User: A tryptophan sits on a helix at this site of shikimate kinase from Desulfobacterales. How do mutations in an 81-residue minibinder against it fare?

Target: MNIFLIGYRCTGKTSVGKALAGKLTRPFIDADEELVKKNRVTISDMVAEHGWEFFREKERAVIKSLCSLENHVIATGGGAVLNPDNVKDMKETGLVIWLKASAETIHSRIIQDIKTLEQRPALTHKNLMEEIKETLELRNPLYQYAADFAIDTDLSDTDEICNRIKERL

Starting binder: GEISEELRKKIKKKADEIRKKAVKKFKKNKGERAKDVEEKAFDEFKDFLNKNSDSEEVKKYFENFKKSIKLLMKLLIIILS

Predicted complex (target, then binder):
Amino acid sequence: MNIFLIGYRCTGKTSVGKALAGKLTRPFIDADEELVKKNRVTISDMVAEHGWEFFREKERAVIKSLCSLENHVIATGGGAVLNPDNVKDMKETGLVIWLKASAETIHSRIIQDIKTLEQRPALTHKNLMEEIKETLELRNPLYQYAADFAIDTDLSDTDEICNRIKERL
Amino acid sequence: GEISEELRKKIKKKADEIRKKAVKKFKKNKGERAKDVEEKAFDEFKDFLNKNSDSEEVKKYFENFKKSIKLLMKLLIIILS
């Protein structure tokens, strides 16, 4: 049985996934990193040059391949749950854990991550929060449906989150 | 060149309108590339600017708009991926 970490970006899926895999003596894979490695382009460039459908097809292929593994801890992209075939495969092959955070927490973490790309224009700051909230409204029901259980990550560090996951295993 | 405060407000309002349309279009269209959305936004804003002034200041607005729309598309990809 695998352990899949789902949830929106900046909820700690990769850091928690690595720490959890280490504590369980299991291999760790990040599906987005595998997608980037296999296609030799970033997700941003993939969507910019080829569009969303192309990216989602590549994402589907990676998730399908990773579901054939055993006893892995697998972090997934924030939109993996948009394809019900991904959800079906994950639920059939492992335990699905939703790493959950508020829109405010996610916004703050995204702002920190983009500082080195560009300045934060005033328009982008306000519109960014609105877009995050809108996306969470659409995706949170999908995370809820897919998950066996959820862990709130707003106020917890990686070790606390891992311990709570281990208690539920 | 010199442009009026009224024209500056009009330019900024138009830029906001075009950015909002680009967001809507990019979120709705599954197969459209970010480059295609950007090019349509560039063309629309350039046409608007050309109809309103020949000044060198207008060229600065266009260059700044191009940067802002590219950043916006990158952020949307981050958010929606």
């Amino acid at each position: 049985m695998n352990i899949f970490l789902i949830g929106y970006r900046c909820t700690g899926k990769t850091s928690v996934g690595k720490a959890l895999a280490g504590k369980l003596t299991r291999p760790f894979i990040d599906a987005d990193e595998e997608l980037v490695k296999k296609n030799r382009v970033t997700i941003s460039d993939m969507v910019a040059e080829h569009g969303w459908e192309f990216f989602r097809e590549k994402e589907r292929a990676v998730i399908k391949s990773l579901c054939s593994l055993e006893n892995h801890v697998i972090a997934t992209g924030g939109g993996a749950v948009l394809n019900p075939d991904n959800v079906k495969d994950m639920k059939e092959t492992g335990l699905v854990i939703w790493l959950k955070a508020s829109a405010e927490t996610i916004h703050s973490r995204i702002i920190q991550d983009i500082k080195t790309l560009e300045q934060r224009p005033a328009l982008t700051h306000k519109n960014l929060m609105e877009e995050i909230k809108e996306t969470l409204e659409l995706r949170n029901p999908l995370y809820q449906y897919a998950a066996d259980f959820a862990i709130d990550t707003d106020l917890s560090d990686t070790d606390e989150i891992c311990n709570r996951i281990k208690e539920r295993l | 060149g010199e442009i009026s405060e009224e024209l500056r407000k009009k330019i900024k309002k138009k830029a906001d309108e075009i950015r909002k349309k680009a967001v809507k279009k990019f979120k709705k269209n599954k197969g459209e590339r970010a480059k295609d959305v950007e090019e349509k936004a560039f063309d629309e804003f350039k046409d608007f600017l050309n109809k309103n002034s020949d000044s060198e200041e207008v060229k600065k607005y266009f260059e700044n708009f191009k940067k802002s729309i590219k950043l916006l598309m990158k952020l949307l990809i981050i958010i929606l991926s």

Advisor: Every structure and effect on binding here comes from computational prediction, not measurement. Mutated residues are the binder's, and the partners they contact are the target's.

User: What about p.Ile78Tyr with p.Ile79Leu, in the binder's third helix? Ile78 packs against Arg9, and Ile79 against Leu128 and Glu131.

Advisor: The pair is computed to be favorable and becomes the parent sequence. Tyr78 hydrogen-bonds to Arg9 and Asp113 and reaches Ile110, while Leu79 keeps Leu128. A ring with a polar tip plausibly suits this mixed surface, though either mutation could be responsible.

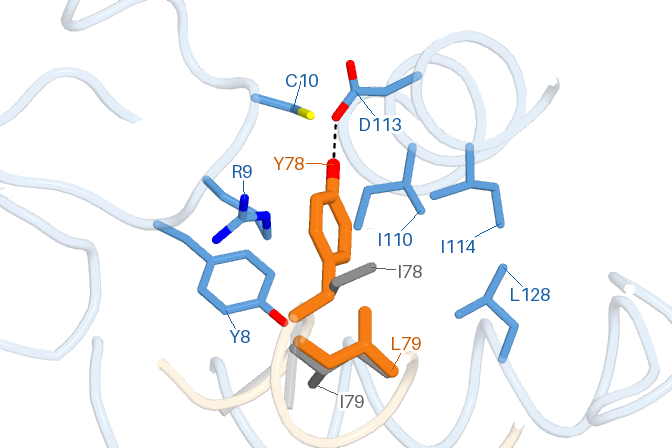
p.Ile78Tyr and p.Ile79Leu near Arg9, Asp113 and Leu128, with old side chains gray, new ones orange and target residues blue. The close-ups each come from a single predicted structure, whose polar contacts are dashed; the discussion ignores those that don't recur across predictions.

User: Next come p.Lys35Asp, p.Ile77Leu and p.Leu80Phe. Lys35, in the second helix, forms a salt bridge with Glu49; Ile77 touches Ile43, Ser44, Val47 and Trp52; Leu80 also meets Trp52.

Advisor: This variant ranks far lower, so the parent sequence stays. Asp35 loses the salt bridge and Leu77 loses Ile43, while Phe80 adds nothing. Placing an acid near Glu49 may contribute.

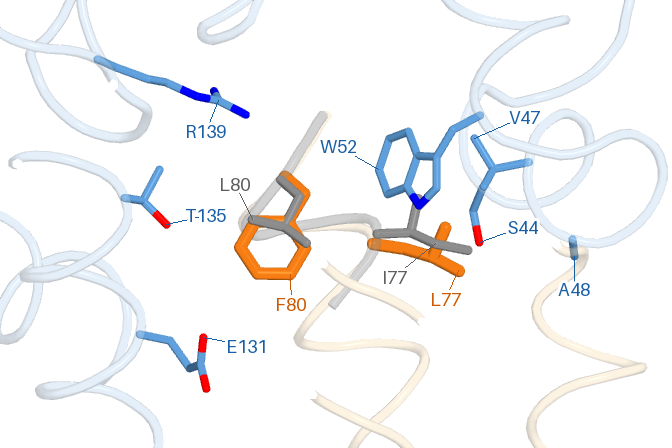
p.Ile77Leu and p.Leu80Phe near Val47 and Trp52.

User: And p.Tyr78Gln, p.Leu80Glu and p.Ser81Ala? Tyr78 spans Arg9, Ile110 and Asp113, Leu80 rests on Trp52, and terminal Ser81 touches Trp52 and Phe55.

Advisor: They are predicted to be harmful and are dropped. Glu80 gains a salt bridge with Arg139 and Ala81 keeps serine's contacts, but Gln78 lacks tyrosine's side-chain hydrogen bonds and Ile110 packing, perhaps the greater cost.

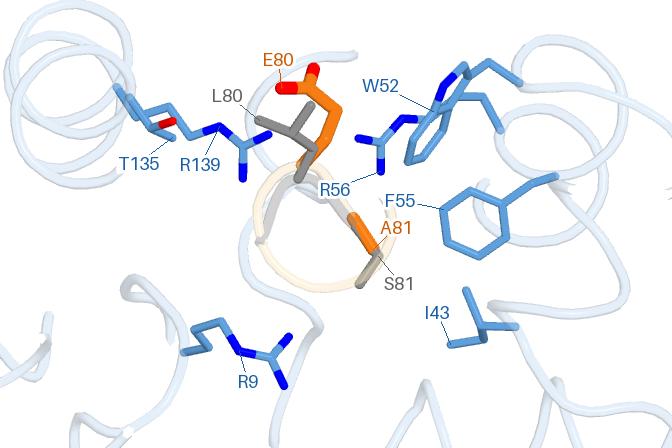
p.Leu80Glu and p.Ser81Ala near Trp52, Phe55 and Arg139.

User: What of p.Phe26Pro with p.Tyr78Asp? Phe26, in the first helix, lies against Val47 and Trp52, while Tyr78 rests on Arg9 and Ile110.

Advisor: The variant ranks below the parent sequence. Pro26 only grazes Trp52 and may strain its helix. Asp78 retains just the backbone bond to Arg9, probably being too short to replace the ring.

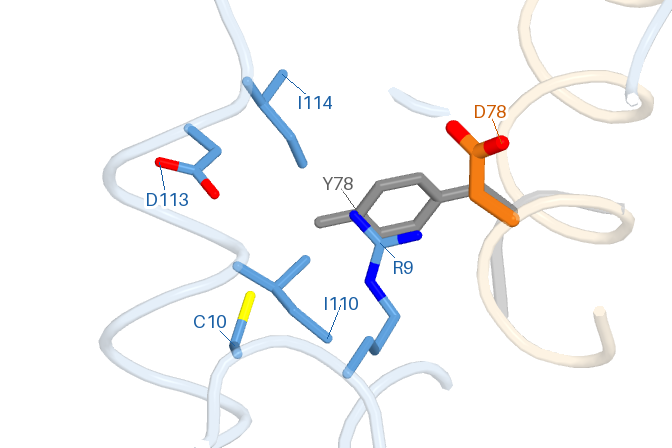
p.Tyr78Asp near Arg9, Ile110 and Asp113.

User: Consider p.Arg33Gln, p.Leu71Ile and p.Leu79Phe. Arg33, in a loop, touches Glu49 and His50; Leu71 touches Gln119, and Leu79 touches Leu128.

Advisor: The set is computed to be unfavorable and is left behind. Gln33 bonds to Glu49's backbone and Phe79 adds Ile110 and Glu131, but Ile71 loses steady contact. The binder's Ile77 also loses Ile43, so the ring may displace its helix.

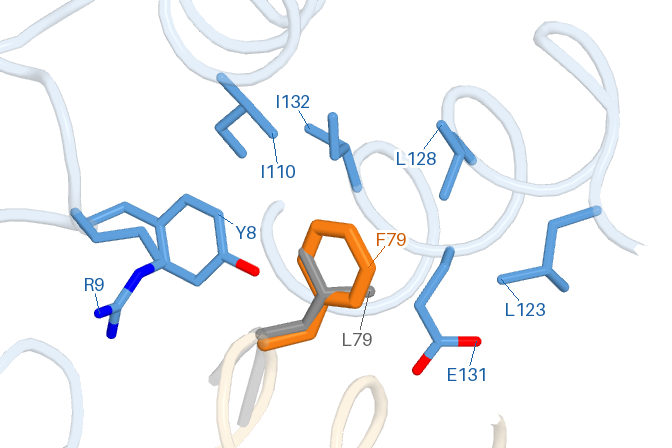
p.Leu79Phe near Ile110, Leu128 and Glu131.

User: How about p.Gly31Glu with p.Leu79Tyr? Loop residue Gly31 skims His50, Gly51 and Glu53, and Leu79 sits against Leu128.

Advisor: These are predicted to be very harmful, leaving the parent sequence unchanged. Glu31 lands near Glu53, where like charges probably repel. Tyr79 reaches Ile110, but the binder's Tyr78 loses its side-chain bond to Arg9.

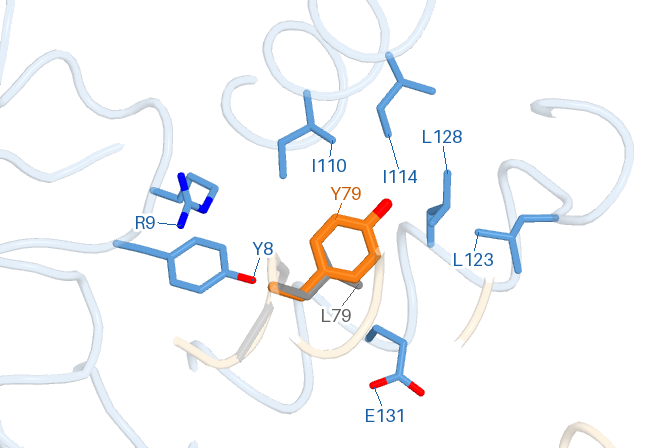
p.Leu79Tyr near Ile110 and Leu128.

User: And p.Leu79His with p.Leu80Trp? These leucines pack on Leu128 and Trp52 respectively, and Leu79's backbone bonds to Tyr8.

Advisor: That variant ranks much lower and is discarded. Trp80 gains a hydrogen bond to Thr135, but His79 trades both Tyr8 and Leu128 for Ile110. A polar ring may fit poorly beside those hydrophobic side chains.

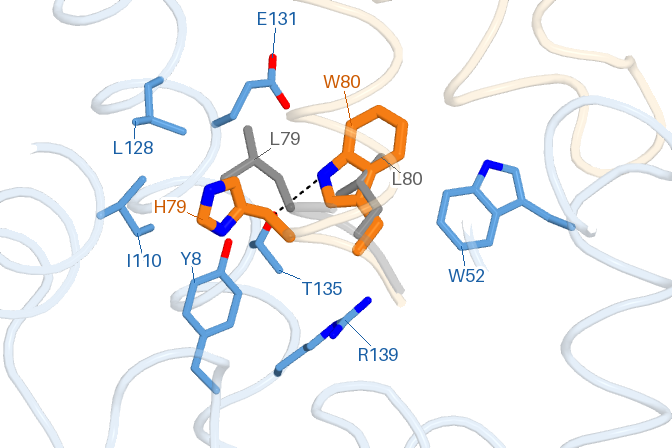
p.Leu79His and p.Leu80Trp near Tyr8, Trp52 and Thr135.

User: What happens with p.Ile77Lys, p.Leu79Ile and p.Leu80Asp? Ile77 and Leu80 flank Trp52, while Leu79 meets Leu128.

Advisor: The combination is computed to be strongly unfavorable and is not kept. No reliable placement of the binder emerges, so its contacts are unknown. Burying charges against Trp52 is a plausible cause.

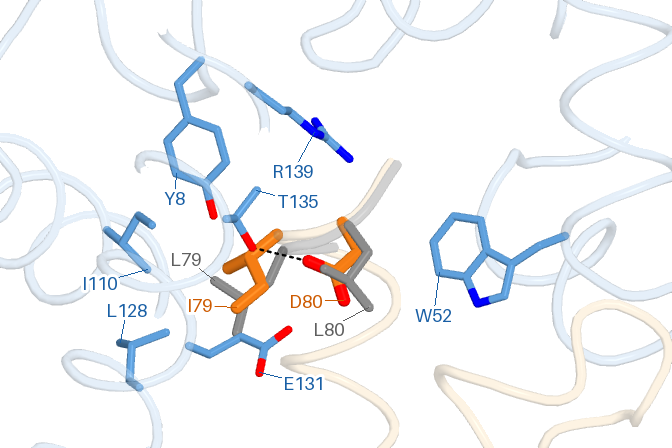
p.Leu79Ile and p.Leu80Asp with Trp52, Leu128 and Arg139.

User: Take p.Phe26Trp, p.Lys30Glu and p.Leu79Glu. Phe26 touches Val47 and Trp52, loop residue Lys30 pairs its backbone with those of Trp52 and Glu53, and Leu79 contacts Leu128.

Advisor: The parent sequence ranks far higher and remains. Trp26 keeps the same partners, but Glu30 loses the backbone pairing, possibly repelled by Glu53. Glu79 hydrogen-bonds to Tyr8 and Thr135 yet gives up Leu128.

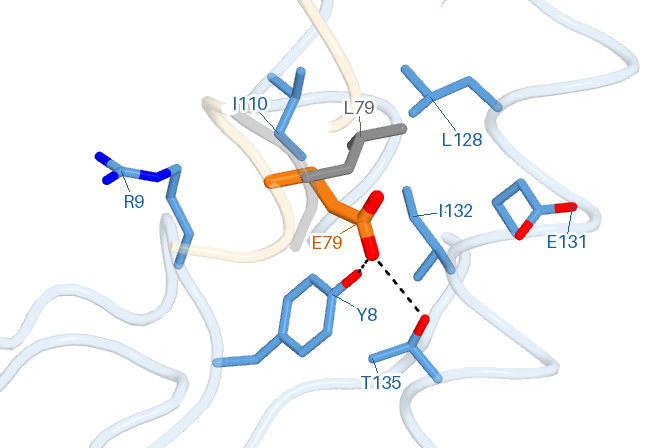
p.Leu79Glu near Tyr8, Leu128 and Thr135.

User: What does p.Arg33Pro do alone? Arg33 lies against Glu49 and His50.

Advisor: It is predicted to be helpful and joins the parent sequence. Pro33 keeps both partners, and the binder's Ala34 gains a backbone bond to Val47. Proline may stiffen the loop in a shape that fits.

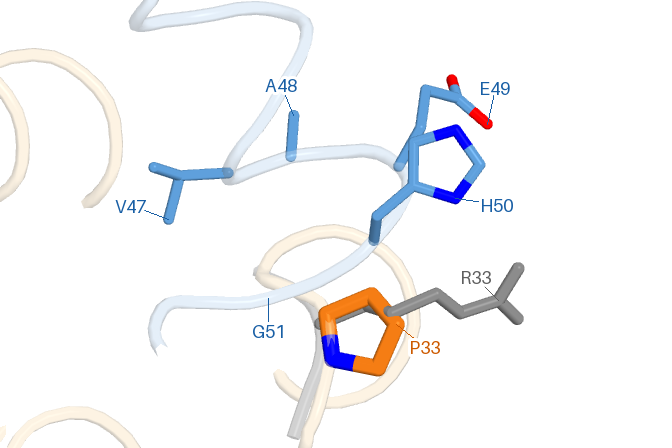
p.Arg33Pro near Val47, Glu49 and His50.

User: And p.Leu75Ile with p.Ile77Phe? Leu75 packs against Leu123 in a target loop, and Ile77 against Ile43, Ser44, Val47 and Trp52.

Advisor: This variant ranks lower and is set aside. Ile75 only brushes Leu123, and Phe77 finds no new partner. The binder's Ser81 loses Phe55, suggesting that the altered shapes shift the helix end.

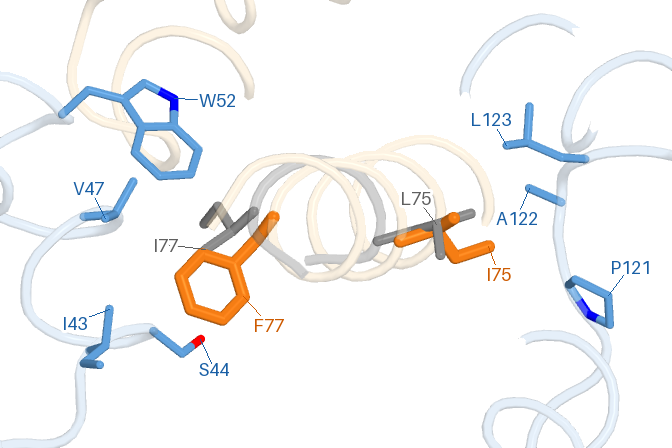
p.Leu75Ile and p.Ile77Phe near Val47, Trp52 and Leu123.

User: Then p.Pro33Arg, p.Tyr78Ile and p.Leu80His? Pro33 touches Glu49 and His50, Tyr78 bonds to Arg9 and Asp113, and Leu80 touches Trp52.

Advisor: Together they are computed to be unfavorable, so none carries forward. His80 bonds to Glu131, but Ile78 cannot make tyrosine's side-chain bonds, and the binder's Ala34 loses its bond to Val47. Undoing the earlier mutations probably matters.

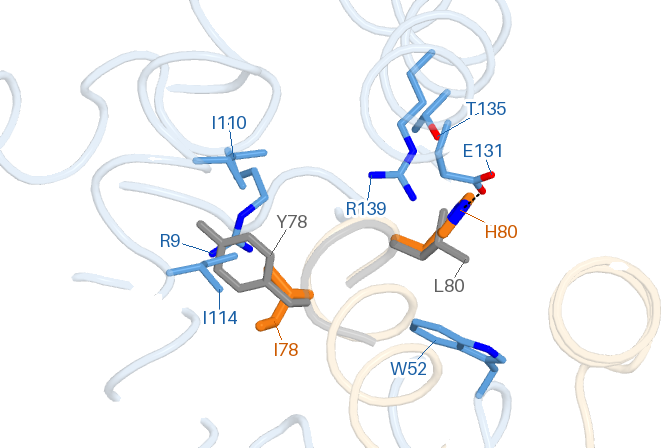
p.Tyr78Ile and p.Leu80His near Arg9, Trp52 and Glu131.

User: What about p.Phe26Leu, p.Glu32Met and p.Tyr61Glu? Phe26 packs on Val47 and Trp52, loop residue Glu32 grazes Gly51, and Tyr61, in the third helix, has no lasting partner.

Advisor: The variant ranks higher and becomes the parent sequence. Leu26 exchanges that packing for a backbone bond to Trp52, and the binder's Ala34 settles against Val47. Met32 and Glu61 gain nothing. A smaller residue 26 may allow closer approach, but the contacts explain little.

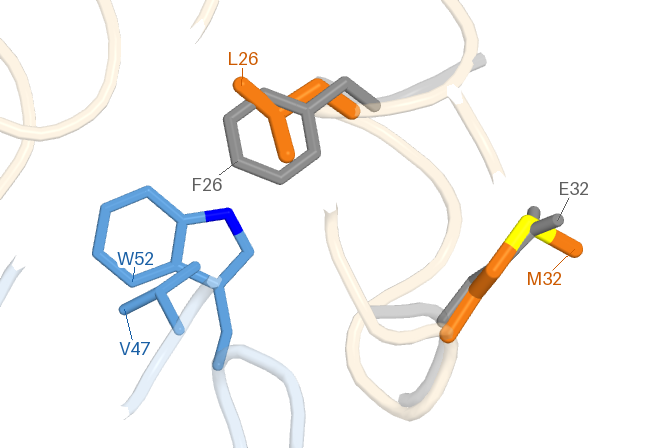
p.Phe26Leu and p.Glu32Met, with Val47 and Trp52.

User: And p.Leu26Phe with p.Leu79Ile? Leu26's backbone bonds to Trp52, and Leu79 rests on Leu128.

Advisor: The pair is predicted to be harmful and is not retained. Phe26 regains its packing and Ile79 adds Glu131, but the binder loses Ala34's packing on Val47 and Tyr78's side-chain bond to Arg9. Either leucine may help seat nearby residues.

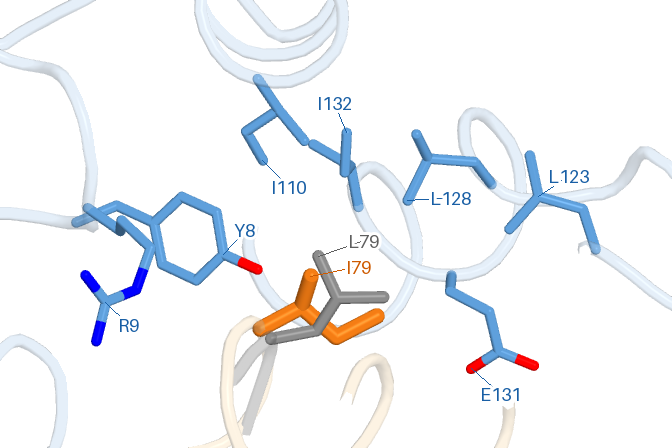
p.Leu79Ile near Leu128 and Glu131.

User: How do p.Lys30Asn and p.Leu75His fare? Lys30 packs and pairs its backbone with Trp52 and Glu53, while Leu75 touches Leu123.

Advisor: They rank lower, and the parent sequence stands. Asn30 has no steady contact, and His75 leaves Leu123 for Pro121 and Ala122. Its bond to Ala122's backbone apparently fails to offset the losses.

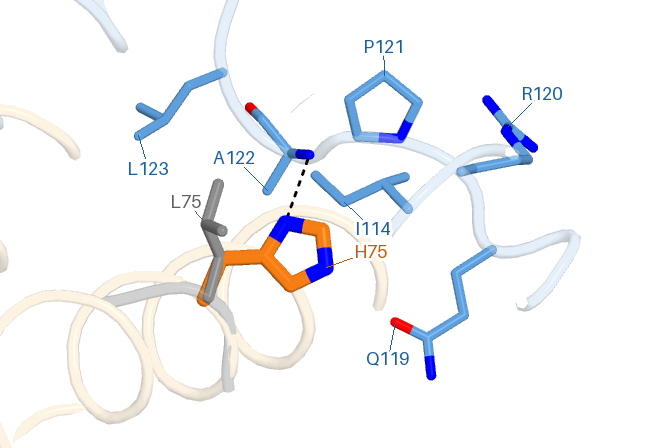
p.Leu75His near Pro121, Ala122 and Leu123.

User: Which design ranks highest overall?

Advisor: The one carrying p.Phe26Leu, p.Glu32Met, p.Arg33Pro, p.Tyr61Glu, p.Ile78Tyr and p.Ile79Leu. It ranks far above the start, with a confidently predicted interface.

Final binder: GEISEELRKKIKKKADEIRKKAVKKLKKNKGMPAKDVEEKAFDEFKDFLNKNSDSEEVKKEFENFKKSIKLLMKLLIYLLS

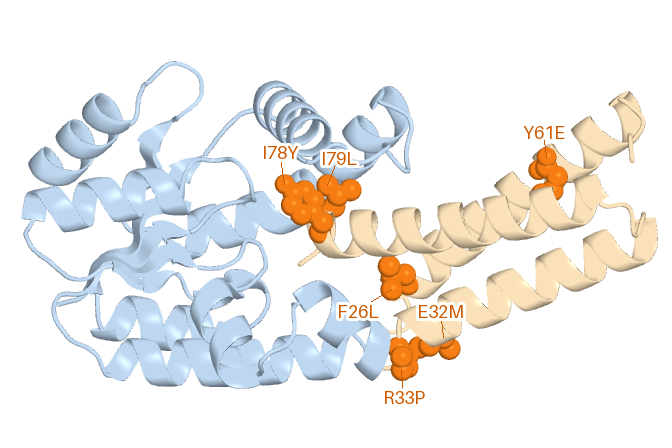
The final complex, with the target pale blue, the binder pale orange and side chains that differ from the start as orange spheres.

User: What does this target want from a binder?

Advisor: The predictions favor a helix ending in aliphatic side chains: Leu75 on the target's Leu123, Leu79 on its Leu128, and Ile77 and Leu80 around its Trp52. The binder's Tyr78 supplies a ring and hydroxyl for Arg9 and Ile110, while the backbone of residues 78 to 81 bonds to the target's Tyr8, Arg9, Arg56, Gly79 and Arg139.

Elsewhere they favor binder Leu26 beside Trp52, Pro33 against Glu49 and His50, and lysines at 27, 30 and 35 facing target glutamates. They disfavor acids at binder positions 30, 31 and 35, and rings or charges at 77, 79 and 80. Only Pro33's benefit is isolated, so the other preferences are inferred from combined mutations.